Q: The target is the C-deglycosylation enzyme beta subunit from Actinomycetes.

Target sequence: MFRERIIVDDSLAVTPDGYELAVRLPWYRALPVSAIEQLEVTLDGARAPDDAITFEVNGRARTLAEARGDWDDVWYVLDDALVRVAAPAPGPAGGTHELQVVLGVRIPYLPVAGKPLLMTERCTKTMPAKETAA

Starting minibinder: GNNLPHTRVLVGDVEFTIPLGGDPSNTVYPKEVIVRRESPDKVVLYFPDDDVTISIEKRSDSEFLLRLTQDGEVQDFRLTVHDDGSSTLERIPN

A model of the two together, with the target as the first chain:
Amino acid sequence: MFRERIIVDDSLAVTPDGYELAVRLPWYRALPVSAIEQLEVTLDGARAPDDAITFEVNGRARTLAEARGDWDDVWYVLDDALVRVAAPAPGPAGGTHELQVVLGVRIPYLPVAGKPLLMTERCTKTMPAKETAA
Amino acid sequence: GNNLPHTRVLVGDVEFTIPLGGDPSNTVYPKEVIVRRESPDKVVLYFPDDDVTISIEKRSDSEFLLRLTQDGEVQDFRLTVHDDGSSTLERIPN
């Protein structure tokens, strides 16, 4: 079932260059990686620059710009995308943080009037930040 | 690619085109769809490979209800056709 919110619960983690989280495709069928039109990440009200964001599926991490050239790679419904953000890590105070993700994906098999259908999802969750293994 | 078989359906005055995968290596496009027209403003699409039903029903000049049924669970989406001809799909909260 794909009713889950796109942000995977309890996936926020501190990394050496910032933070990471996991995102799940909010659709019932796999979509090409090149169909991702929009990926925005906001942590505690601070929106990450687009060029600070990479996502990883199938063992390959890419920016959205790099992903648009990848016609053969597929994001499968049950696979989490690992999203890494090169931006200030969450602070130590309080223990919980607010994440917001906006994900826009094209659905190539449901064009309307000859134009691609764009599915947009917004998800906001609060969760603790974990440390990643050193 | 662009040589895929297509199924075309009208819902009201808006055409939906469903490209179908003809190549086993292409897992993105569905292999078949079964169409049932319920009215000029409503069609029901069944995708056997996924065991998913998608109904599309016109609600207004620019808005359609897209209802997805999978494993007995229903999820509704607002499909909007914009003045520039683009279309968006947004989940309707429970």

A: All structures and binding outcomes here come from computational prediction, and none is measured in an experiment.

Q: Round 1 edits the binder with Ser87→Tyr. Is its predicted affinity better than that of the starting design, the first parent?

A: No, predicted affinity is poorer, so the parent stays. Binder Ser87, in strand 8, touches target Val112 and pairs its backbone with target Leu118. Tyrosine keeps both contacts and reaches target Ala113, but binder Glu73 loses touch with target Met1. The bulky ring may shift how the binder sits.

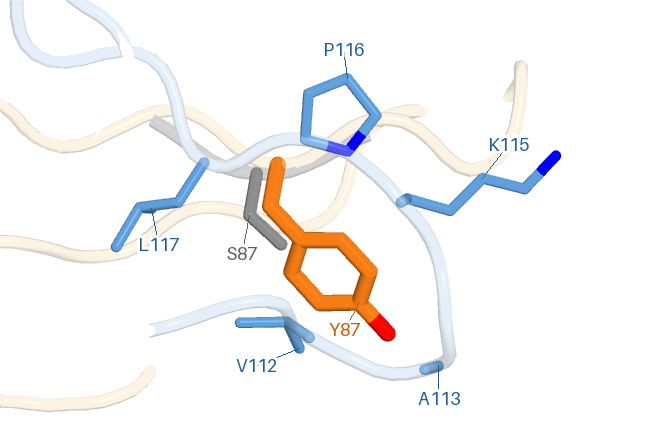
Ser87→Tyr near target Val112, Ala113 and Leu117, with the old side chain gray, the new one orange and target residues blue. The close-ups each come from a single predicted structure, whose polar contacts are dashed; a bond that most other predictions lack is treated as absent in the text.

Q: Round 2 is Gly1→Ser/Ile54→Met/Phe77→Tyr. Is this variant predicted to bind worse than the parent?

A: No, it is predicted to bind better and becomes the parent. Binder position 1 makes no lasting target contact either way, and the strand 7 ring at 77 still rests against target Trp27. In strand 5, Met54 keeps isoleucine's contact with target Tyr28 and adds target Leu110. Its longer, flexible side chain plausibly fills that hydrophobic patch better, though no edit can be credited alone. Binder Arg91 also comes near the like-charged target Arg5.

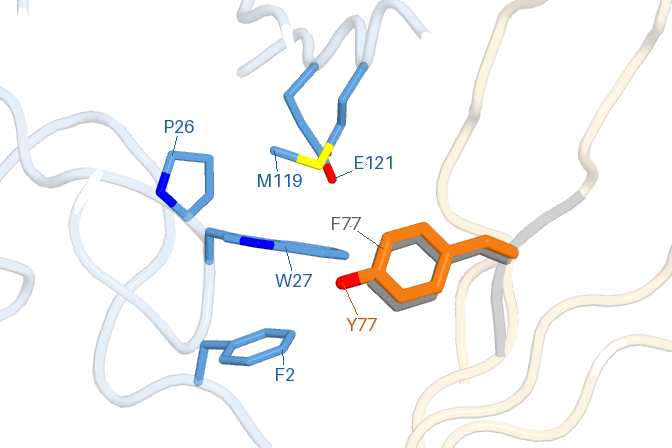
Phe77→Tyr with target Phe2, Trp27 and Met119.

Q: Round 3 is Leu68→Glu. Is the predicted effect on binding a gain, a loss or neutral?

A: A large predicted loss, and the edit is dropped. Binder Leu68, in strand 6, nestles among target Phe2, Trp27 and Tyr28. The variant has no reliable modelled placement, so its contacts are unknown. Burying a carboxylate among aromatic rings would probably cost its hydration and offer little in return.

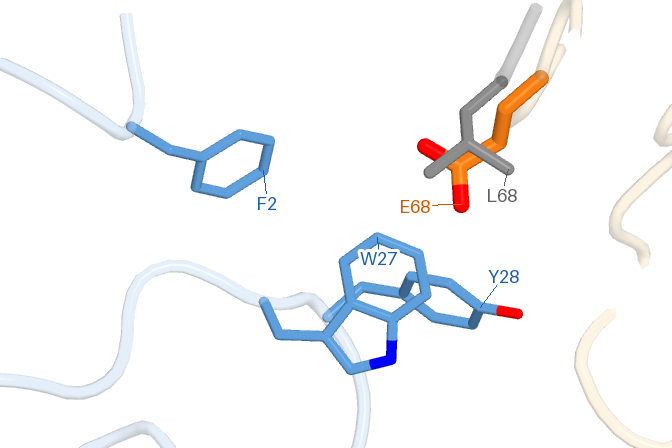
Leu68→Glu with target Phe2, Trp27 and Tyr28.

Q: Does Glu32→Gln, in round 4, improve predicted affinity over the parent?

A: Yes, predicted affinity improves, and this is the new parent. The edit removes a negative charge from a binder loop, but neither side chain has a stable contact with the target. Elsewhere, binder Gln70 now touches target Met1. Any effect seems indirect, and the contacts do not establish a cause.

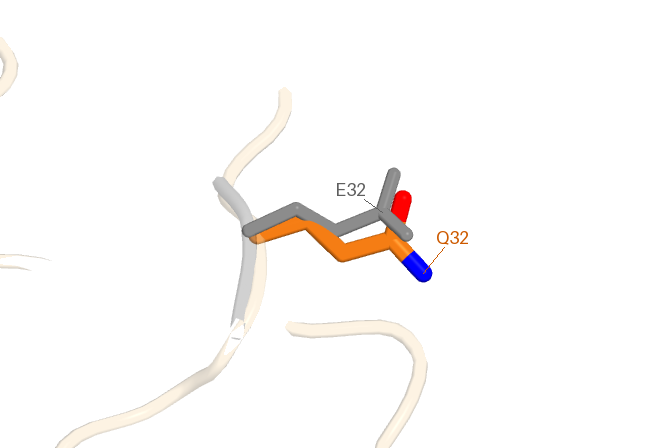
Glu32→Gln, with no target residue near enough to draw.

Q: Round 5 is Asp50→Gly. Is modelled binding worse than the parent's?

A: Yes, modelled binding is far worse, so Asp50 stays. This binder loop residue lies against target Tyr28 and forms a salt bridge with target Arg29. Glycine has no side chain to do either and may loosen the loop. Binder Asp49 takes up a salt bridge with that arginine, but a nearby charge apparently cannot replace the original fit.

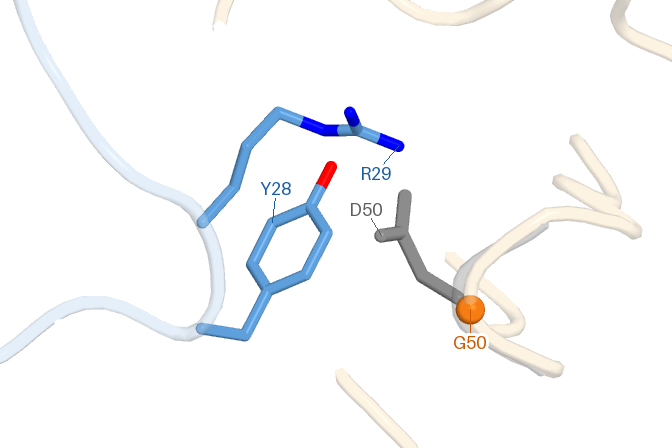
Asp50→Gly with target Tyr28 and Arg29.

Q: For round 6, is Glu15→Met a predicted gain, a loss or neutral?

A: A predicted loss, leaving the parent unchanged. Binder position 15, in strand 2, forms a backbone hydrogen bond with target Ala113 whichever side chain it carries, so the contacts do not explain the result. A charged group may simply suit an exposed position better than a greasy one.

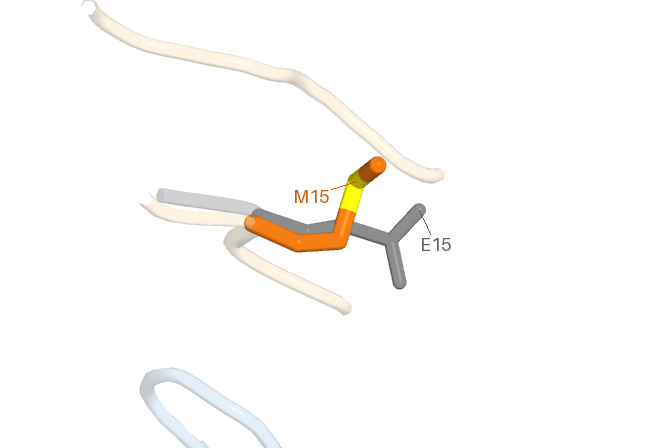
Glu15→Met, with no target residue within drawing range.

Q: Round 7 is Glu73→Ile. Is better affinity expected than for the parent?

A: No, poorer affinity is expected, and Glu73 is kept. From binder strand 7, it lies against target Met1 and hydrogen-bonds to that residue's backbone. Isoleucine's side chain cannot form the bond and only grazes Met1, suggesting that the start of the target chain favors a polar partner here.

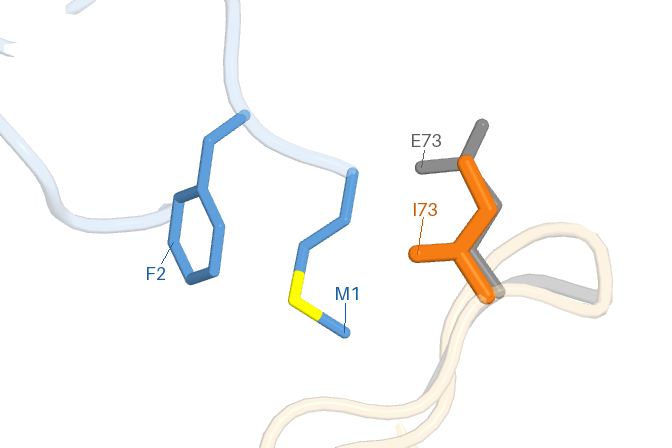
Glu73→Ile with target Met1 and Phe2.

Q: Is the round 8 variant, Pro30→Gln, predicted to be a worse binder than the parent?

A: Yes, far worse in the prediction, and it is set aside. Binder Pro30 sits in a loop against target Tyr109, whereas glutamine touches target Arg29 instead. Binder Tyr29 also loses target Pro108 and Tyr109, and binder Pro19 loses target Pro111. Proline restricts the backbone, so it probably holds this loop in a shape that lets the surrounding residues reach the target.

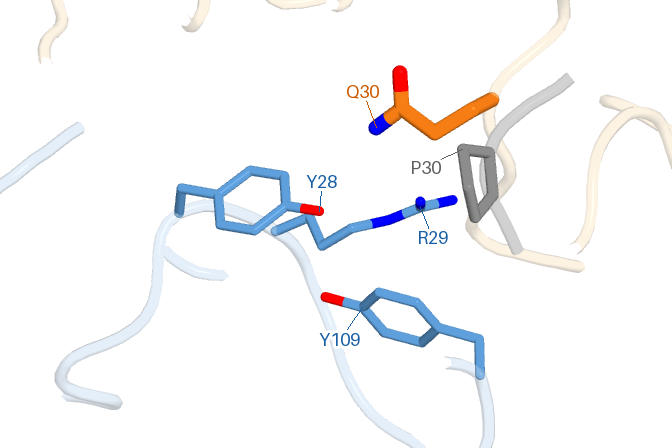
Pro30→Gln with target Tyr28, Arg29 and Tyr109.

Q: Round 9 combines Asp50→Gln/Leu89→Asn/Arg91→Lys. What is the prediction: gain, loss or neutral?

A: A large predicted loss, and none of the edits is kept. The complex is too uncertain to read new contacts. In the parent, strand 8 places Leu89 against target Trp27, Leu117 and Met119, and Arg91 in a salt bridge with target Glu121. Asparagine is a polar substitute for that hydrophobic contact, lysine keeps the charge but changes its geometry, and Gln50 lacks the charge that pairs with target Arg29. Any of these could contribute.

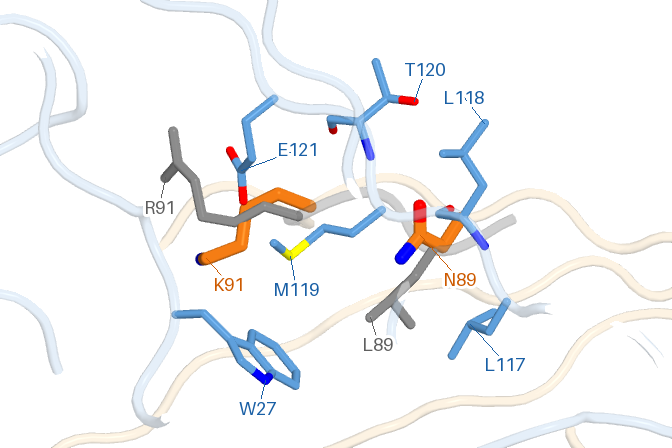
Leu89→Asn/Arg91→Lys, overlaid on the parent's pose, with target Trp27, Leu117, Met119 and Glu121.

Q: Does Ser87→Phe give better computed affinity than the parent in round 10?

A: No, computed affinity is much poorer, so serine stays. Like tyrosine earlier, phenylalanine keeps target Val112 and Leu118 and adds Ala113, while binder Glu73 loses its packing against target Met1. The backbone hydrogen bond to target Lys115 also moves from binder Asp84 to Gly85. Both rings fare badly, which points to bulk rather than the hydroxyl as the trouble.

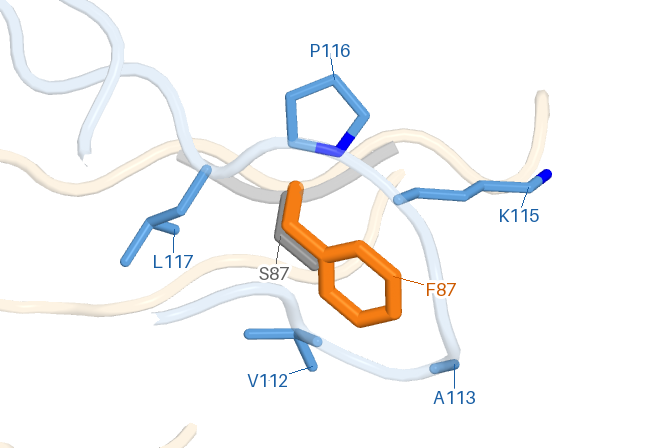
Ser87→Phe with target Val112, Ala113 and Lys115.

Q: Round 11 is Pro19→Tyr. Is predicted binding worse than the parent's?

A: No, predicted binding is far better, making this the parent. Binder Pro19, in strand 2, touches target Tyr109 and Pro111. Tyrosine keeps these contacts and adds a backbone hydrogen bond with Tyr109. Proline has no backbone NH to donate, so replacing it probably lets the strand pair further along this target loop. Nearby, the backbones of binder Val28 and Tyr29 gain hydrogen bonds to target Arg29, and Val28 reaches target Pro108.

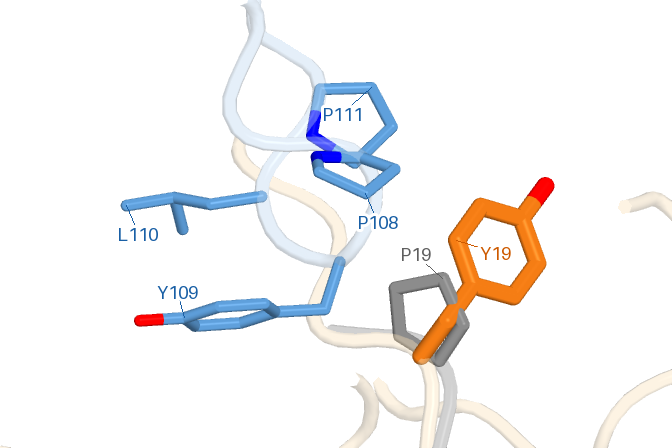
Pro19→Tyr with target Pro108, Tyr109 and Pro111.

Q: How is Tyr29→Phe, in round 12, predicted to affect binding: gain, loss or neutral?

A: Neutral in the prediction, so the parent keeps Tyr29. In this binder loop, either ring lies against target Pro108 and Tyr109. The backbone hydrogen bond to target Arg29 disappears without an evident penalty. The ring seems to do the useful work, with the hydroxyl dispensable.

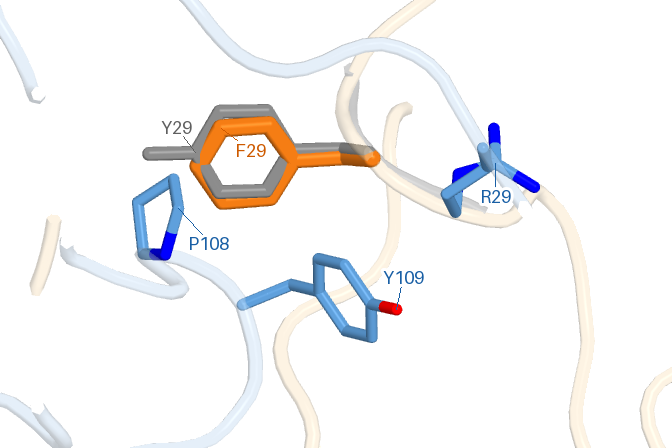
Tyr29→Phe with target Arg29, Pro108 and Tyr109.

Q: Round 13 is Asp50→Trp/Glu73→Ile/Leu79→Phe. Does modelled affinity exceed the parent's?

A: No, modelled affinity is much poorer, and the parent stands. Binder Trp50 touches target Tyr28, Arg29 and Tyr109 but forms no salt bridge. Ile73 trades target Met1 and its hydrogen bond for Phe2, while Phe79, in strand 7, keeps leucine's contacts with target Val112 and Leu117.

Elsewhere, binder Tyr77 and Arg91 gain contacts, but Glu15 loses its bond to target Ala113, and Thr27 parts from target Arg29 and Tyr76. The blame cannot be divided, though added hydrophobic surface does not appear to make up for the lost polar interactions.

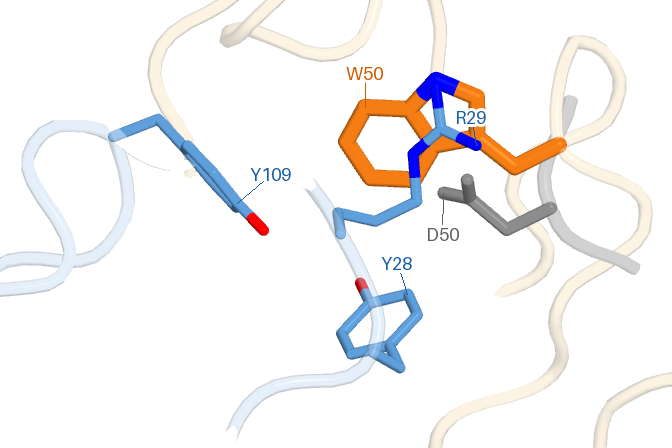
Asp50→Trp with target Tyr28, Arg29 and Tyr109.

Q: Round 14 is Tyr29→Phe/Leu89→Gln/Arg91→Met. Is it expected to bind worse than the parent?

A: Yes, it is expected to bind worse and is dropped. Binder Phe29 behaves as it does alone, where it is neutral, so suspicion falls on the strand 8 edits. Gln89 keeps the backbone pairing with target Leu118 and Thr120 but loses Trp27. Met91 touches target Phe2, Arg3 and Glu121, with a backbone hydrogen bond to the glutamate, but gives up the salt bridge. Binder Val28 also loses target Pro108, and binder Gln75 loses target Phe2. The two edits' effects cannot be separated.

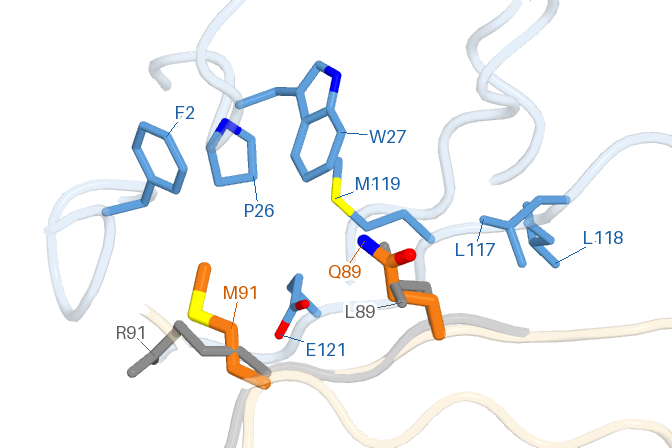
Leu89→Gln/Arg91→Met with target Phe2, Trp27, Met119 and Glu121.

Q: Round 15 is Phe16→Tyr/Tyr77→Glu/Leu79→Phe. Is that a gain, a loss or neutral for predicted binding?

A: A large predicted loss, with nothing carried forward. Binder Tyr16, in strand 2, still touches target Val112, and Phe79 still meets target Val112 and Leu117. Glu77, however, abandons target Trp27 and brings a negative charge near target Glu121. Binder Glu15, Asp84 and Ser87 also lose contacts along the target loop from Val112 to Lys115. Repulsion and the missing ring are plausible causes, but Phe79 appears only in variants that fare much worse, so its bulk may contribute.

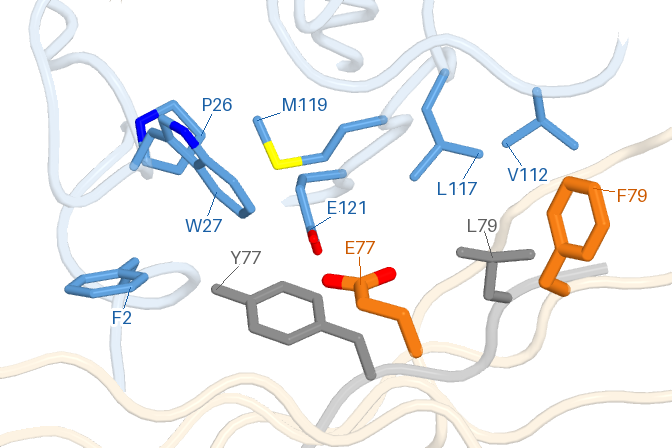
Leu79→Phe/Tyr77→Glu with target Trp27, Val112, Leu117 and Glu121.

Q: Does Thr17→Val/Gln70→Leu/Gly85→Ser, in round 16, give better predicted affinity than the parent?

A: No, predicted affinity is about equal, and the parent is retained. In binder strand 2, Val17 resembles threonine in shape and keeps both its packing and its backbone bond with target Pro111. Leu70, in strand 6, touches target Met1 as glutamine does. Ser85, in strand 8, meets target Lys115 more fully than glycine, and binder Arg91 now touches target Arg5. The main interactions survive, which may explain the tolerance.

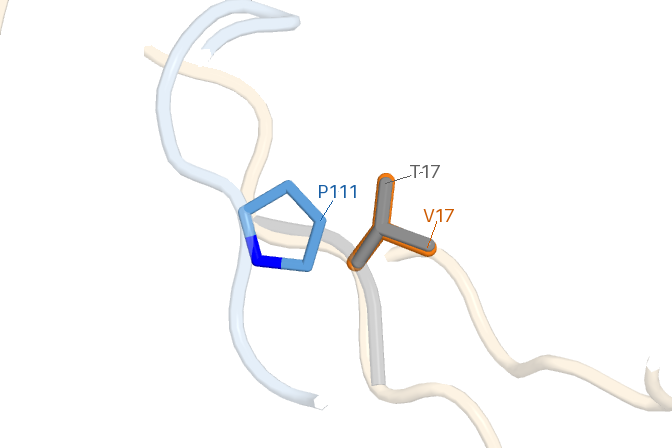
Thr17→Val with target Pro111.

Q: Which design is best overall?

A: The round 11 design, carrying Gly1→Ser/Pro19→Tyr/Glu32→Gln/Ile54→Met/Phe77→Tyr. It is predicted to bind far better than the start, with a confidently modelled interface.

Its sequence: SNNLPHTRVLVGDVEFTIYLGGDPSNTVYPKQVIVRRESPDKVVLYFPDDDVTMSIEKRSDSEFLLRLTQDGEVQDYRLTVHDDGSSTLERIPN

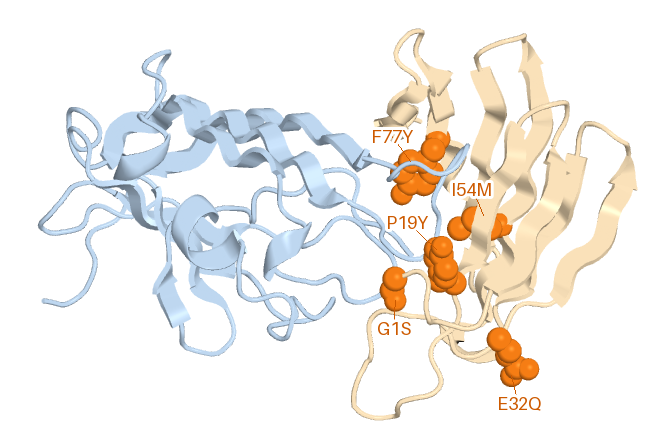
The whole final complex, with the target pale blue, the binder pale orange and side chains that differ from the start as orange spheres.

Q: What does this target want from a binder?

A: The predictions favor backbone pairing along the target's loop and the strand that follows it. Binder positions 15, 17 and 19 pair with target Ala113, Pro111 and Tyr109, while 87 and 89 pair with target Leu118 and Thr120. Tyrosine is strongly favored over proline at 19, yet binder Pro30 is worth keeping, probably for its loop shape.

They also favor hydrophobic cover for target Phe2, Trp27 and Tyr28, especially from binder Leu68, supported by Met54, a ring at 77 and Leu89, though those three are changed only alongside other edits. Either tyrosine or phenylalanine at binder position 29 suits target Pro108 and Tyr109. Around these patches, the favored polar contacts are binder Asp50 with target Arg29, binder Glu73 with the backbone of target Met1 and, less certainly, binder Arg91 with target Glu121. Glutamate is preferred to methionine at binder position 15, and glutamine to glutamate at 32, for unclear reasons.

The predictions argue against acidic side chains facing the aromatic patch, bulky rings at binder position 87, and trading a well-placed salt bridge or hydrogen bond for extra hydrophobic contact.